Researcher: What kind of surface does this minibinder cover on serine acetyltransferase from Panacibacter?

The target sequence is MIMKLADFNLKRVLKQELEINKEGWKRRLAIKAYRYKFYYFQIRKNRVMLFLSKIFSLFVSYIIRSNIPTERVVIDPGLRIPHAFDNVIITPFAKIGKNVTIYHDVTIGIIDGETYSFGDILIEDDVFIGAGAKIIGKCKIGKGTKIGANALVISEKIPPYSIVFAPKATIISKRDSENKK

The starting binder is SEENQDRFVLKVLKELSKAVKRRIKAVRKDKGLSEEEKEKEIKKILFEFFEKILELMEEMLDLE

In silico complex, binder last:
């Protein structure tokens, strides 16, 4: 869902998100880089200011060594990015709700060969996406869901307030395995 | 007006780009600098350009 121009206030959204991400200068720069591009592409639609914001985003990406999402990606207000979009890839077919947390190494992507429209990958409000999680294909991640580190979610509809885990490590003690056989 | 603001932004970007190009070219031609020193100077020039881009962004946002 793309907010209407009259409903999106860039200064208010930045004030909110810079406070949410106040603990790190890199994440604050990443928020600005994304939100300026988003605003001038999706909301205000000013080509000159979009060009300026893309130059700014390029420099930010270089300075913080991070992957700032393109202006085509739609994320509602309240975004929290503890590691400044480091190695994050998000398809523009995803609709990402309010107050979502996105850790580093997250992929939100399509399955090659499938046809997608905007919103076919839906991440509802208040979702937490842990480091390394992969959300692939036509997924619906219900409100308030927490997706644990390295979880792989493929074409799933997950109910609200769920907890999603990756398989845990298999631990084999070298001492125990040698002694018992 | 938006047209006047757009012209102002483009003019400033053009002048900043020209200055950055001249400064980088001068650094690359300076035989008194090692390759490491040249890289350091170019990074400094680009960071100054970045700061001016940020200032321009914020100035234009204040006019909205």
């Amino acid at each position: 869902m793309i907010m209407k121009l009259a409903d999106f206030n860039l200064k208010r959204v930045l004030k909110q998100e810079l406070e949410i991400n106040k603990e790190g200068w890199k994440r604050r720069l990443a928020i600005k880089a994304y939100r300026y591009k988003f605003y001038y592409f999706q909301i205000r639609k000013n080509r000159v200011m979009l060009f300026l914001s893309k130059i700014f985003s390029l420099f930010v990406s270089y300075i913080i060594r991070s992957n700032i999402p393109t202006e085509r990606v739609v994320i509602d207000p309240g975004l929290r990015i503890p590691h400044a979009f480091d190695n994050v890839i998000i398809t523009p077919f995803a609709k990402i709700g309010k107050n979502v947390t996105i850790y580093h190494d997250v992929t939100i992507g399509i399955i090659d060969g499938e046809t997608y429209s905007f919103g076919d990958i839906l991440i509802e409000d208040d979702v937490f996406i842990g480091a390394g999680a992969k959300i692939i294909g036509k997924c619906k991640i219900g409100k308030g869901t927490k997706i644990g580190a390295n979880a792989l979610v493929i074409s799933e509809k997950i109910p609200p307030y769920s907890i999603v885990f990756a398989p845990k490590a298999t631990i084999i003690s070298k001492r125990d395995s040698e002694n018992k056989k | 007006s938006e047209e006047n603001q757009d012209r102002f932004v483009l003019k400033v970007l053009k002048e900043l780009s020209k200055a950055v190009k001249r400064r980088i070219k001068a650094v690359r031609k300076d035989k008194g600098l090692s390759e490491e020193e040249k890289e350091k100077e170019i990074k400094k020039i680009l960071f100054e350009f970045f700061e001016k881009i940020l200032e321009l962004m914020e100035e234009m946002l204040d006019l909205e």

Modeller: It is a mostly helical surface of aliphatic and aromatic side chains, with a few polar groups, and the binder lays two helices against it. The structures and binding effects we discuss are all computed predictions, not measurements. Each candidate adds mutations to the incumbent, the best binder so far, and is compared with it.

Researcher: Take Glu2His + Ile53Met. Glu2 hydrogen-bonds to the target's loop residue Asn46, and Ile53, in the second helix, rests against target Leu52 and Phe56.

Modeller: That candidate comes out behind in the prediction. His2 bonds to target Arg44 instead, and Met53 adds target Ile55 and Phe59. Binder Asp62 gains a salt bridge to target Lys11, while binder Met57 loses target Met49. Wider contact need not mean a better fit, though either mutation could be responsible.

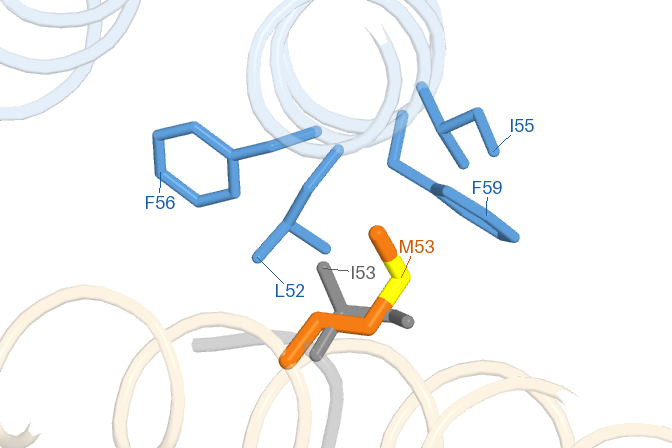
Ile53Met, with the old side chain gray, the new one orange, and target Leu52, Ile55, Phe56 and Phe59 blue. Here and below, any dashes link polar atoms that lie close in one sampled model; only those that persist from model to model count as bonds in the text.

Researcher: What about Asp6Val + Lys43Phe? Asp6, in the first helix, hydrogen-bonds to target Asn46 and touches target Val48. Lys43 has no consistent target partner.

Modeller: The calculation strongly disfavors it and gives no reliable placement for the binder. Valine's side chain cannot hydrogen-bond, which may be the cost.

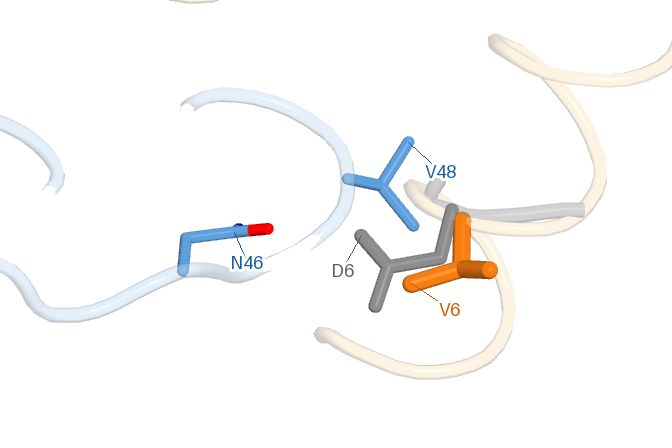
Asp6Val beside target Asn46 and Val48.

Researcher: And Asp6Trp + Met57Val? Besides that same aspartate, it changes a second-helix methionine lying among target Tyr36, Met49, Leu52 and Ser53.

Modeller: Binding is predicted to weaken greatly, with no dependable pose. Tryptophan may be too bulky for the loop contact, and valine too short to fill methionine's space.

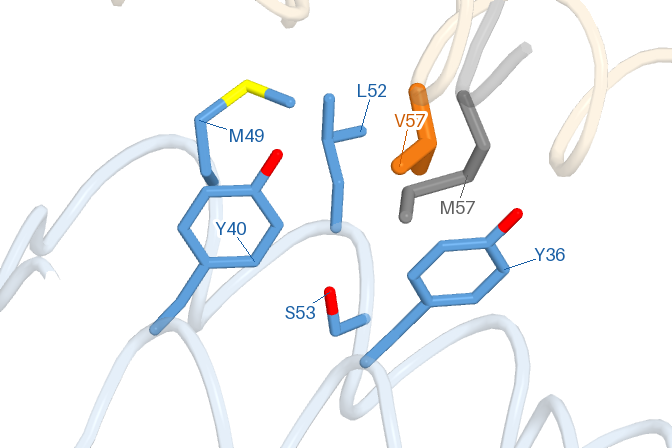
Met57Val with target Tyr36, Tyr40, Met49, Leu52 and Ser53.

Researcher: How does Asp6Leu + Phe47Tyr fare? Asp6 is the partner of target Asn46, and Phe47 touches target Ile63.

Modeller: It falls far behind in the prediction, and its position is uncertain. Leucine roughly keeps aspartate's shape without its polarity, which suggests the hydrogen bond matters, although tyrosine's added hydroxyl could also contribute.

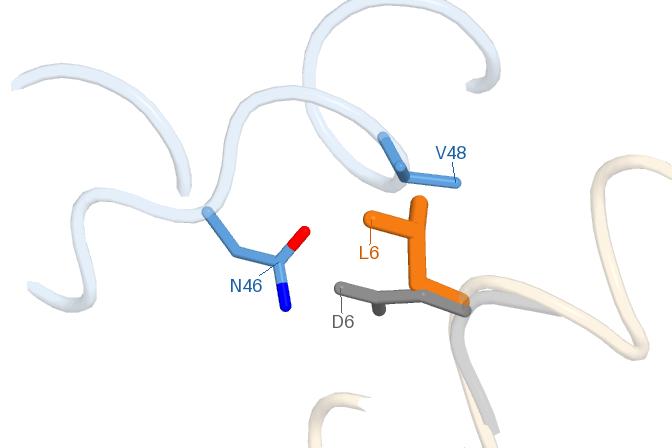
Asp6Leu overlaid on the earlier design's pose, near target Asn46 and Val48.

Researcher: Consider Leu13Tyr + Met60Glu. Leu13, in the first helix, contacts target Phe51 and Leu52. Met60, in the second, contacts target Met49.

Modeller: Predicted binding is about unchanged, so the incumbent stays. Tyr13 keeps only target Phe51, and Glu60 still meets target Met49. Binder Glu58 gains a hydrogen bond to target Tyr36, and binder Asp62 a salt bridge to target Lys11. Meanwhile binder Met57 loses target Met49, and binder Glu64 its bond to target Tyr40. The gains and losses may cancel.

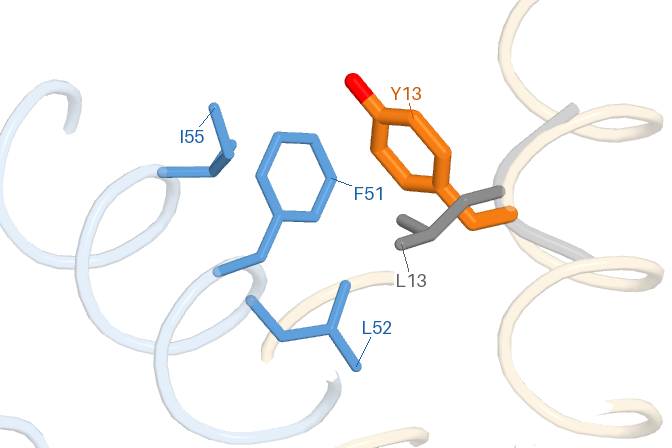
Leu13Tyr with target Phe51, Leu52 and Ile55.

Researcher: What of Leu10Ala + Leu46Arg? These binder leucines lean on target Val48 and Phe59, respectively.

Modeller: The pair is predicted to destabilize the complex severely, leaving no trustworthy arrangement. Alanine probably gives up hydrophobic packing, while arginine brings a charge to a nonpolar contact.

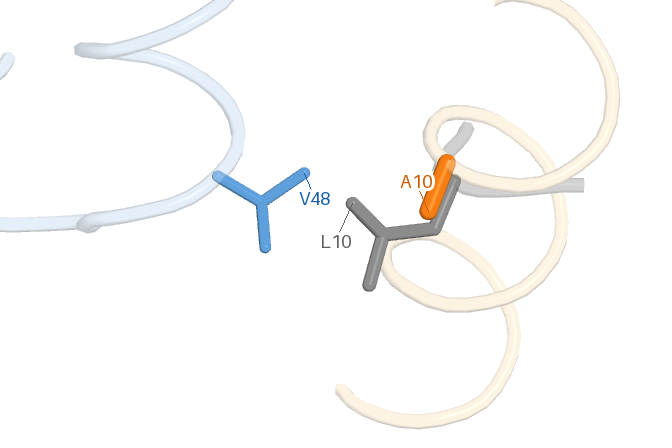
Leu10Ala next to target Val48.

Researcher: And Leu13Arg + Leu54Val? Leu13 covers target Phe51 and Leu52, and Leu54 meets target Phe56.

Modeller: It is heavily disfavored by the calculation, with no clear binding mode. Burying arginine's charge could be costly, and valine is both shorter than leucine and less suited to a helix.

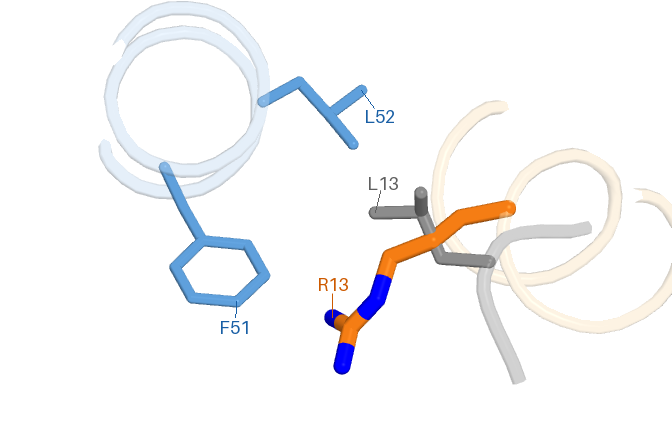
Leu13Arg beside target Phe51 and Leu52.

Researcher: How about Asp6Asn + Leu46Tyr? Asp6 sits against target Asn46 and Val48, and Leu46 against target Phe59.

Modeller: This comes out ahead in the prediction and becomes the incumbent, carrying both mutations forward. Asn6 retains the hydrogen bond and the packing, while Tyr46 only grazes target Phe59. The contacts do not explain the gain. One possibility is that a neutral amide is easier to partly bury than a carboxylate, but neither mutation is tested alone.

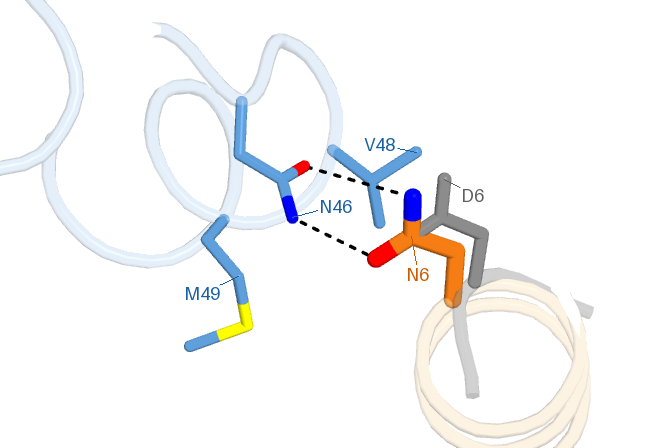
Asp6Asn with target Asn46, Val48 and Met49.

Researcher: From there, what does Asn6Thr + Leu61Met do? Asn6 bonds to target Asn46, and Leu61 now nestles among the target's Leu10, Tyr36 and Tyr40.

Modeller: It is predicted to weaken binding sharply, and the binder cannot be placed with confidence. Threonine is polar but may lack the reach for that bond, and flexible methionine may fit less snugly than leucine.

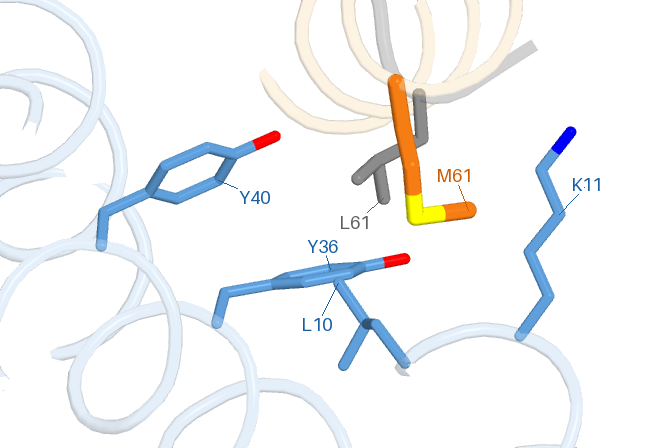
Leu61Met among target Leu10, Lys11, Tyr36 and Tyr40.

Researcher: Take Phe47Gln + Glu64Phe. Phe47 touches target Ile63. Glu64, at the binder's tail, lies against target Tyr40 and Arg44, with a hydrogen bond to the former and a salt bridge to the latter.

Modeller: The calculation disfavors it. Gln47 has no persistent contact, and Phe64 keeps the packing but neither polar interaction. Losing a hydrophobic contact and losing a charge pair could each contribute.

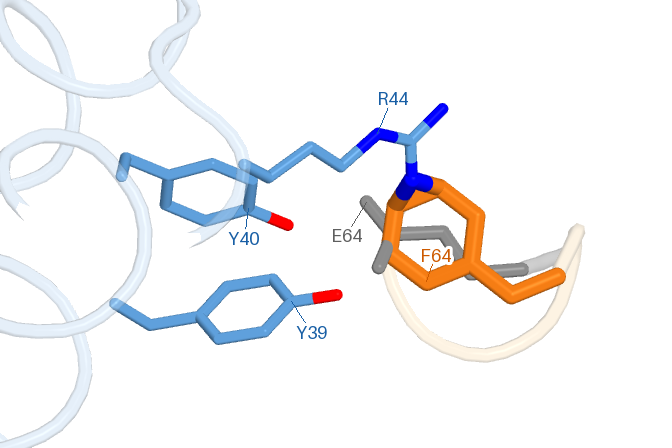
Glu64Phe near target Tyr39, Tyr40 and Arg44.

Researcher: What about Leu13His + Leu61Phe? Leu13 meets target Phe51 and Leu52, and Leu61 the target's Leu10, Tyr36 and Tyr40.

Modeller: That lands far behind in the prediction, without a reliable pose. Histidine may be too polar for its patch, and phenylalanine may crowd the target's tyrosines.

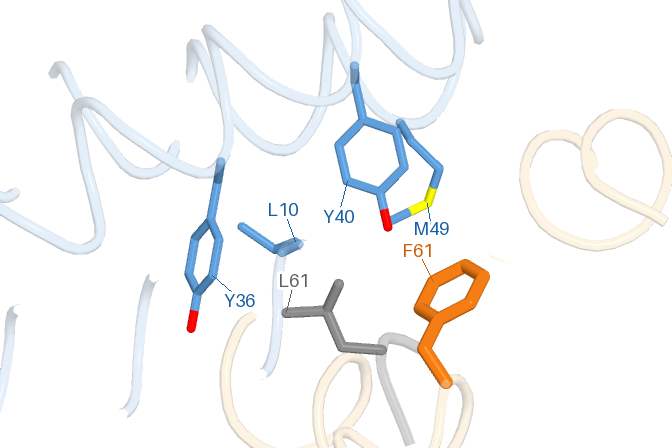
Leu61Phe overlaid on the earlier design's pose, with target Leu10, Tyr36, Tyr40 and Met49.

Researcher: And Leu13Lys + Met60Glu, changing that same Leu13 and the methionine beside target Met49?

Modeller: A large destabilization is predicted, and the geometry is unresolved. Met60Glu is tolerated alongside Leu13Tyr, so lysine's charge on a hydrophobic patch is the likelier cause, though that comparison involves a different incumbent.

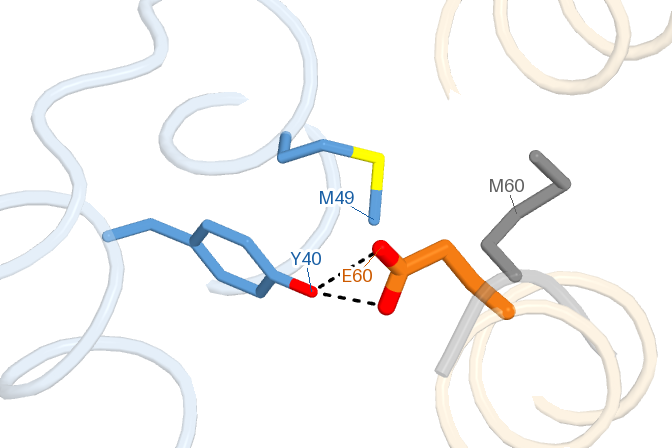
Met60Glu with target Tyr40 and Met49.

Researcher: Consider Phe50Pro + Met57Arg. Phe50 spans target Phe56, Phe59, Val60 and Ile63. Met57 contacts target Tyr36, Met49, Leu52 and Ser53.

Modeller: The calculation disfavors this by a wide margin and yields no credible placement. Proline lacks the backbone hydrogen a helix needs and probably distorts the second helix, while arginine would put a charge in a largely nonpolar site.

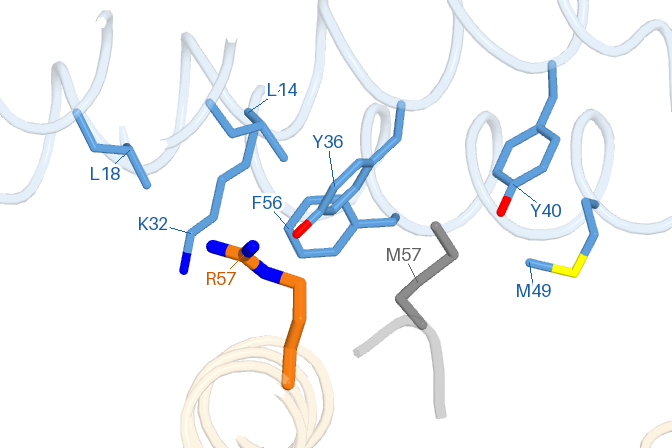
Met57Arg overlaid on the earlier design's pose, with target residues including Lys32, Tyr36, Tyr40, Met49 and Phe56.

Researcher: How does Asn6Phe + Leu10Val do? Both binder residues touch target Val48, and Asn6 also bonds to target Asn46.

Modeller: Predicted binding is much weaker, with no settled pose. Losing the amide and shortening the leucine plausibly loosen the first helix's hold.

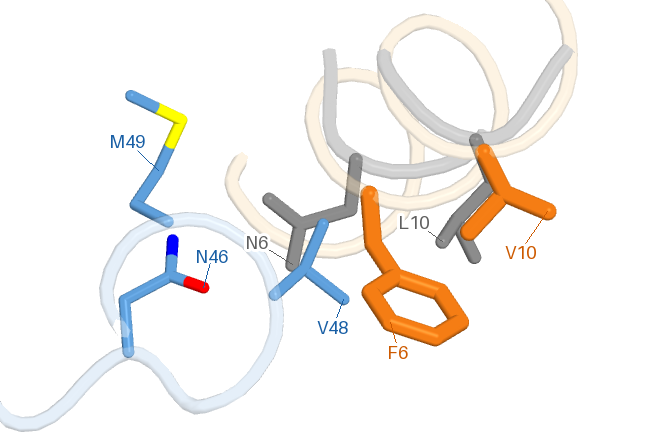
Asn6Phe + Leu10Val overlaid on the earlier design's pose, near target Asn46, Val48 and Met49.

Researcher: What of Asn6Leu + Ile53Val? Asn6 has those same partners, and Ile53 rests on target Leu52 and Phe56.

Modeller: It comes out far behind in the prediction, and its contacts are too uncertain to read. Every candidate without aspartate or asparagine at binder position 6 shares this outcome, which points to the hydrogen bond, although each carries another mutation. Here valine may also lose some packing.

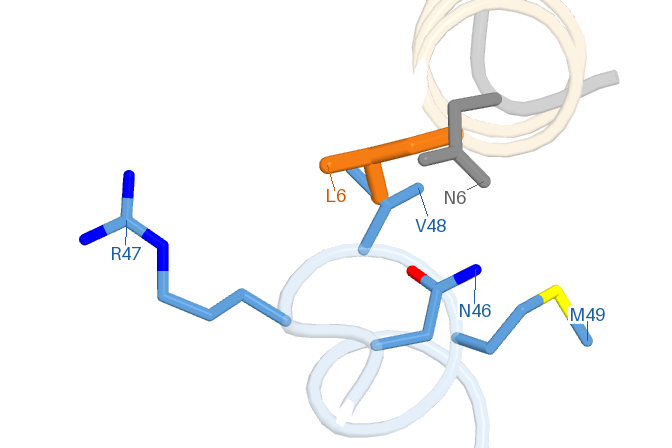
Asn6Leu overlaid on the earlier design's pose, with target Asn46, Arg47, Val48 and Met49.

Researcher: And Phe50Ala + Ile53Leu? Phe50 lies across target Phe56, Phe59, Val60 and Ile63, and Ile53, a helical turn away, on target Leu52 and Phe56.

Modeller: The pair is predicted to strengthen binding greatly, and both mutations enter the incumbent. Ala50 keeps only target Phe56, while Leu53 retains isoleucine's partners and adds target Ile55. Binder Leu13 trades target Leu52 for Ile55, and binder Tyr46 and Leu54 reach target Tyr62 and Lys32, respectively. Binder Glu58 loses a salt bridge to target Lys32, and binder Leu61 loses target Tyr40.

Removing the large ring may let the helices settle differently, and alanine and leucine both favor helix formation. The credit cannot be divided between them.

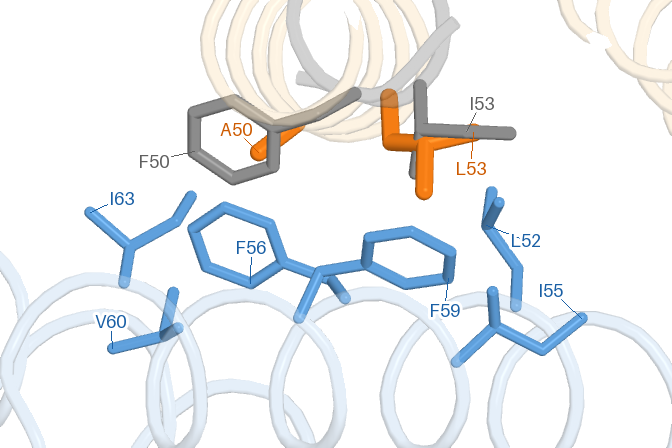
Phe50Ala + Ile53Leu with target Leu52, Ile55, Phe56, Phe59, Val60 and Ile63.

Researcher: What about Leu10Trp + Glu64Ala? Binder Leu10 touches target Val48. Glu64 now hydrogen-bonds to target Tyr39 and Tyr40, and lies against target Arg44 in a salt bridge.

Modeller: It is predicted to destabilize the complex, so the incumbent stands. Trp10 contacts target Phe51 instead, and Ala64 just brushes target Arg44. The tail's lost polar interactions are a likely cost, though tryptophan may share the blame.

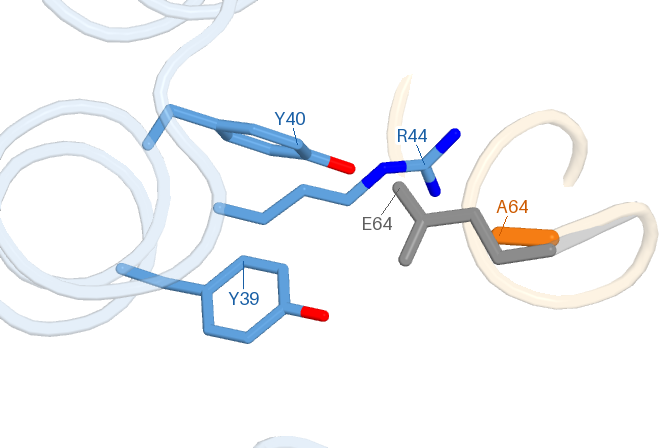
Glu64Ala beside target Tyr39, Tyr40 and Arg44.

Researcher: Which design is best overall?

Modeller: The one carrying Asp6Asn + Leu46Tyr + Phe50Ala + Ile53Leu, which comes out far ahead of the start in the prediction and has a confidently modelled interface.

Its sequence is SEENQNRFVLKVLKELSKAVKRRIKAVRKDKGLSEEEKEKEIKKIYFEFAEKLLELMEEMLDLE

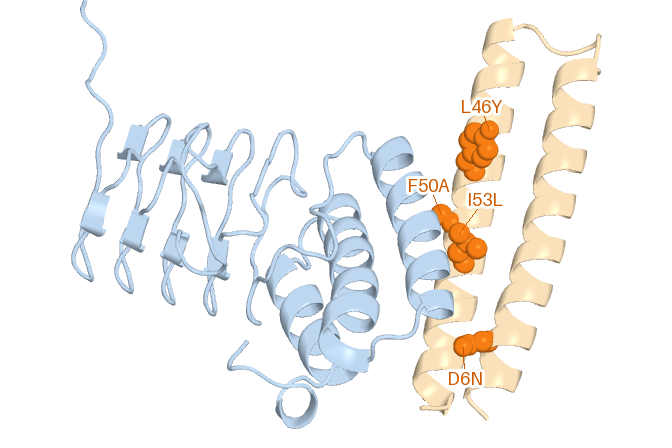
The whole final complex, with the target pale blue, the binder pale orange, and side chains that differ from the start as orange spheres.

Researcher: So what does this target want from a binder?

Modeller: The predictions favor a hydrophobic face with specific polar anchors. On the binder's first helix, Val9, Leu10 and Leu13 cover target Val48, Met49, Phe51 and Ile55. On the second, a small Ala50 paired with Leu53 joins Leu54, Leu56 and Met57 around target Leu52 and Phe56. The binder's aromatic Tyr46, Phe47 and Phe49 cover target Trp25, Phe59, Tyr62 and Ile63, and its Leu61 fits against target Leu10, Lys11 and Tyr36.

For anchors, they favor asparagine or aspartate at binder position 6, bonding to target Asn46, and glutamate at 64, engaging target Tyr39, Tyr40 and Arg44. Binder Glu2 and Asp62 add salt bridges to target Arg44 and Lys11.

Because the mutations come in pairs, what to avoid is an inference. The calculation disfavors candidates that remove those anchors, put basic residues at binder positions 13, 46 or 57, replace Leu10, Phe47 or Leu61, or place proline in the second helix. Larger side chains are not automatically better, as the most favored design has alanine where the start has phenylalanine.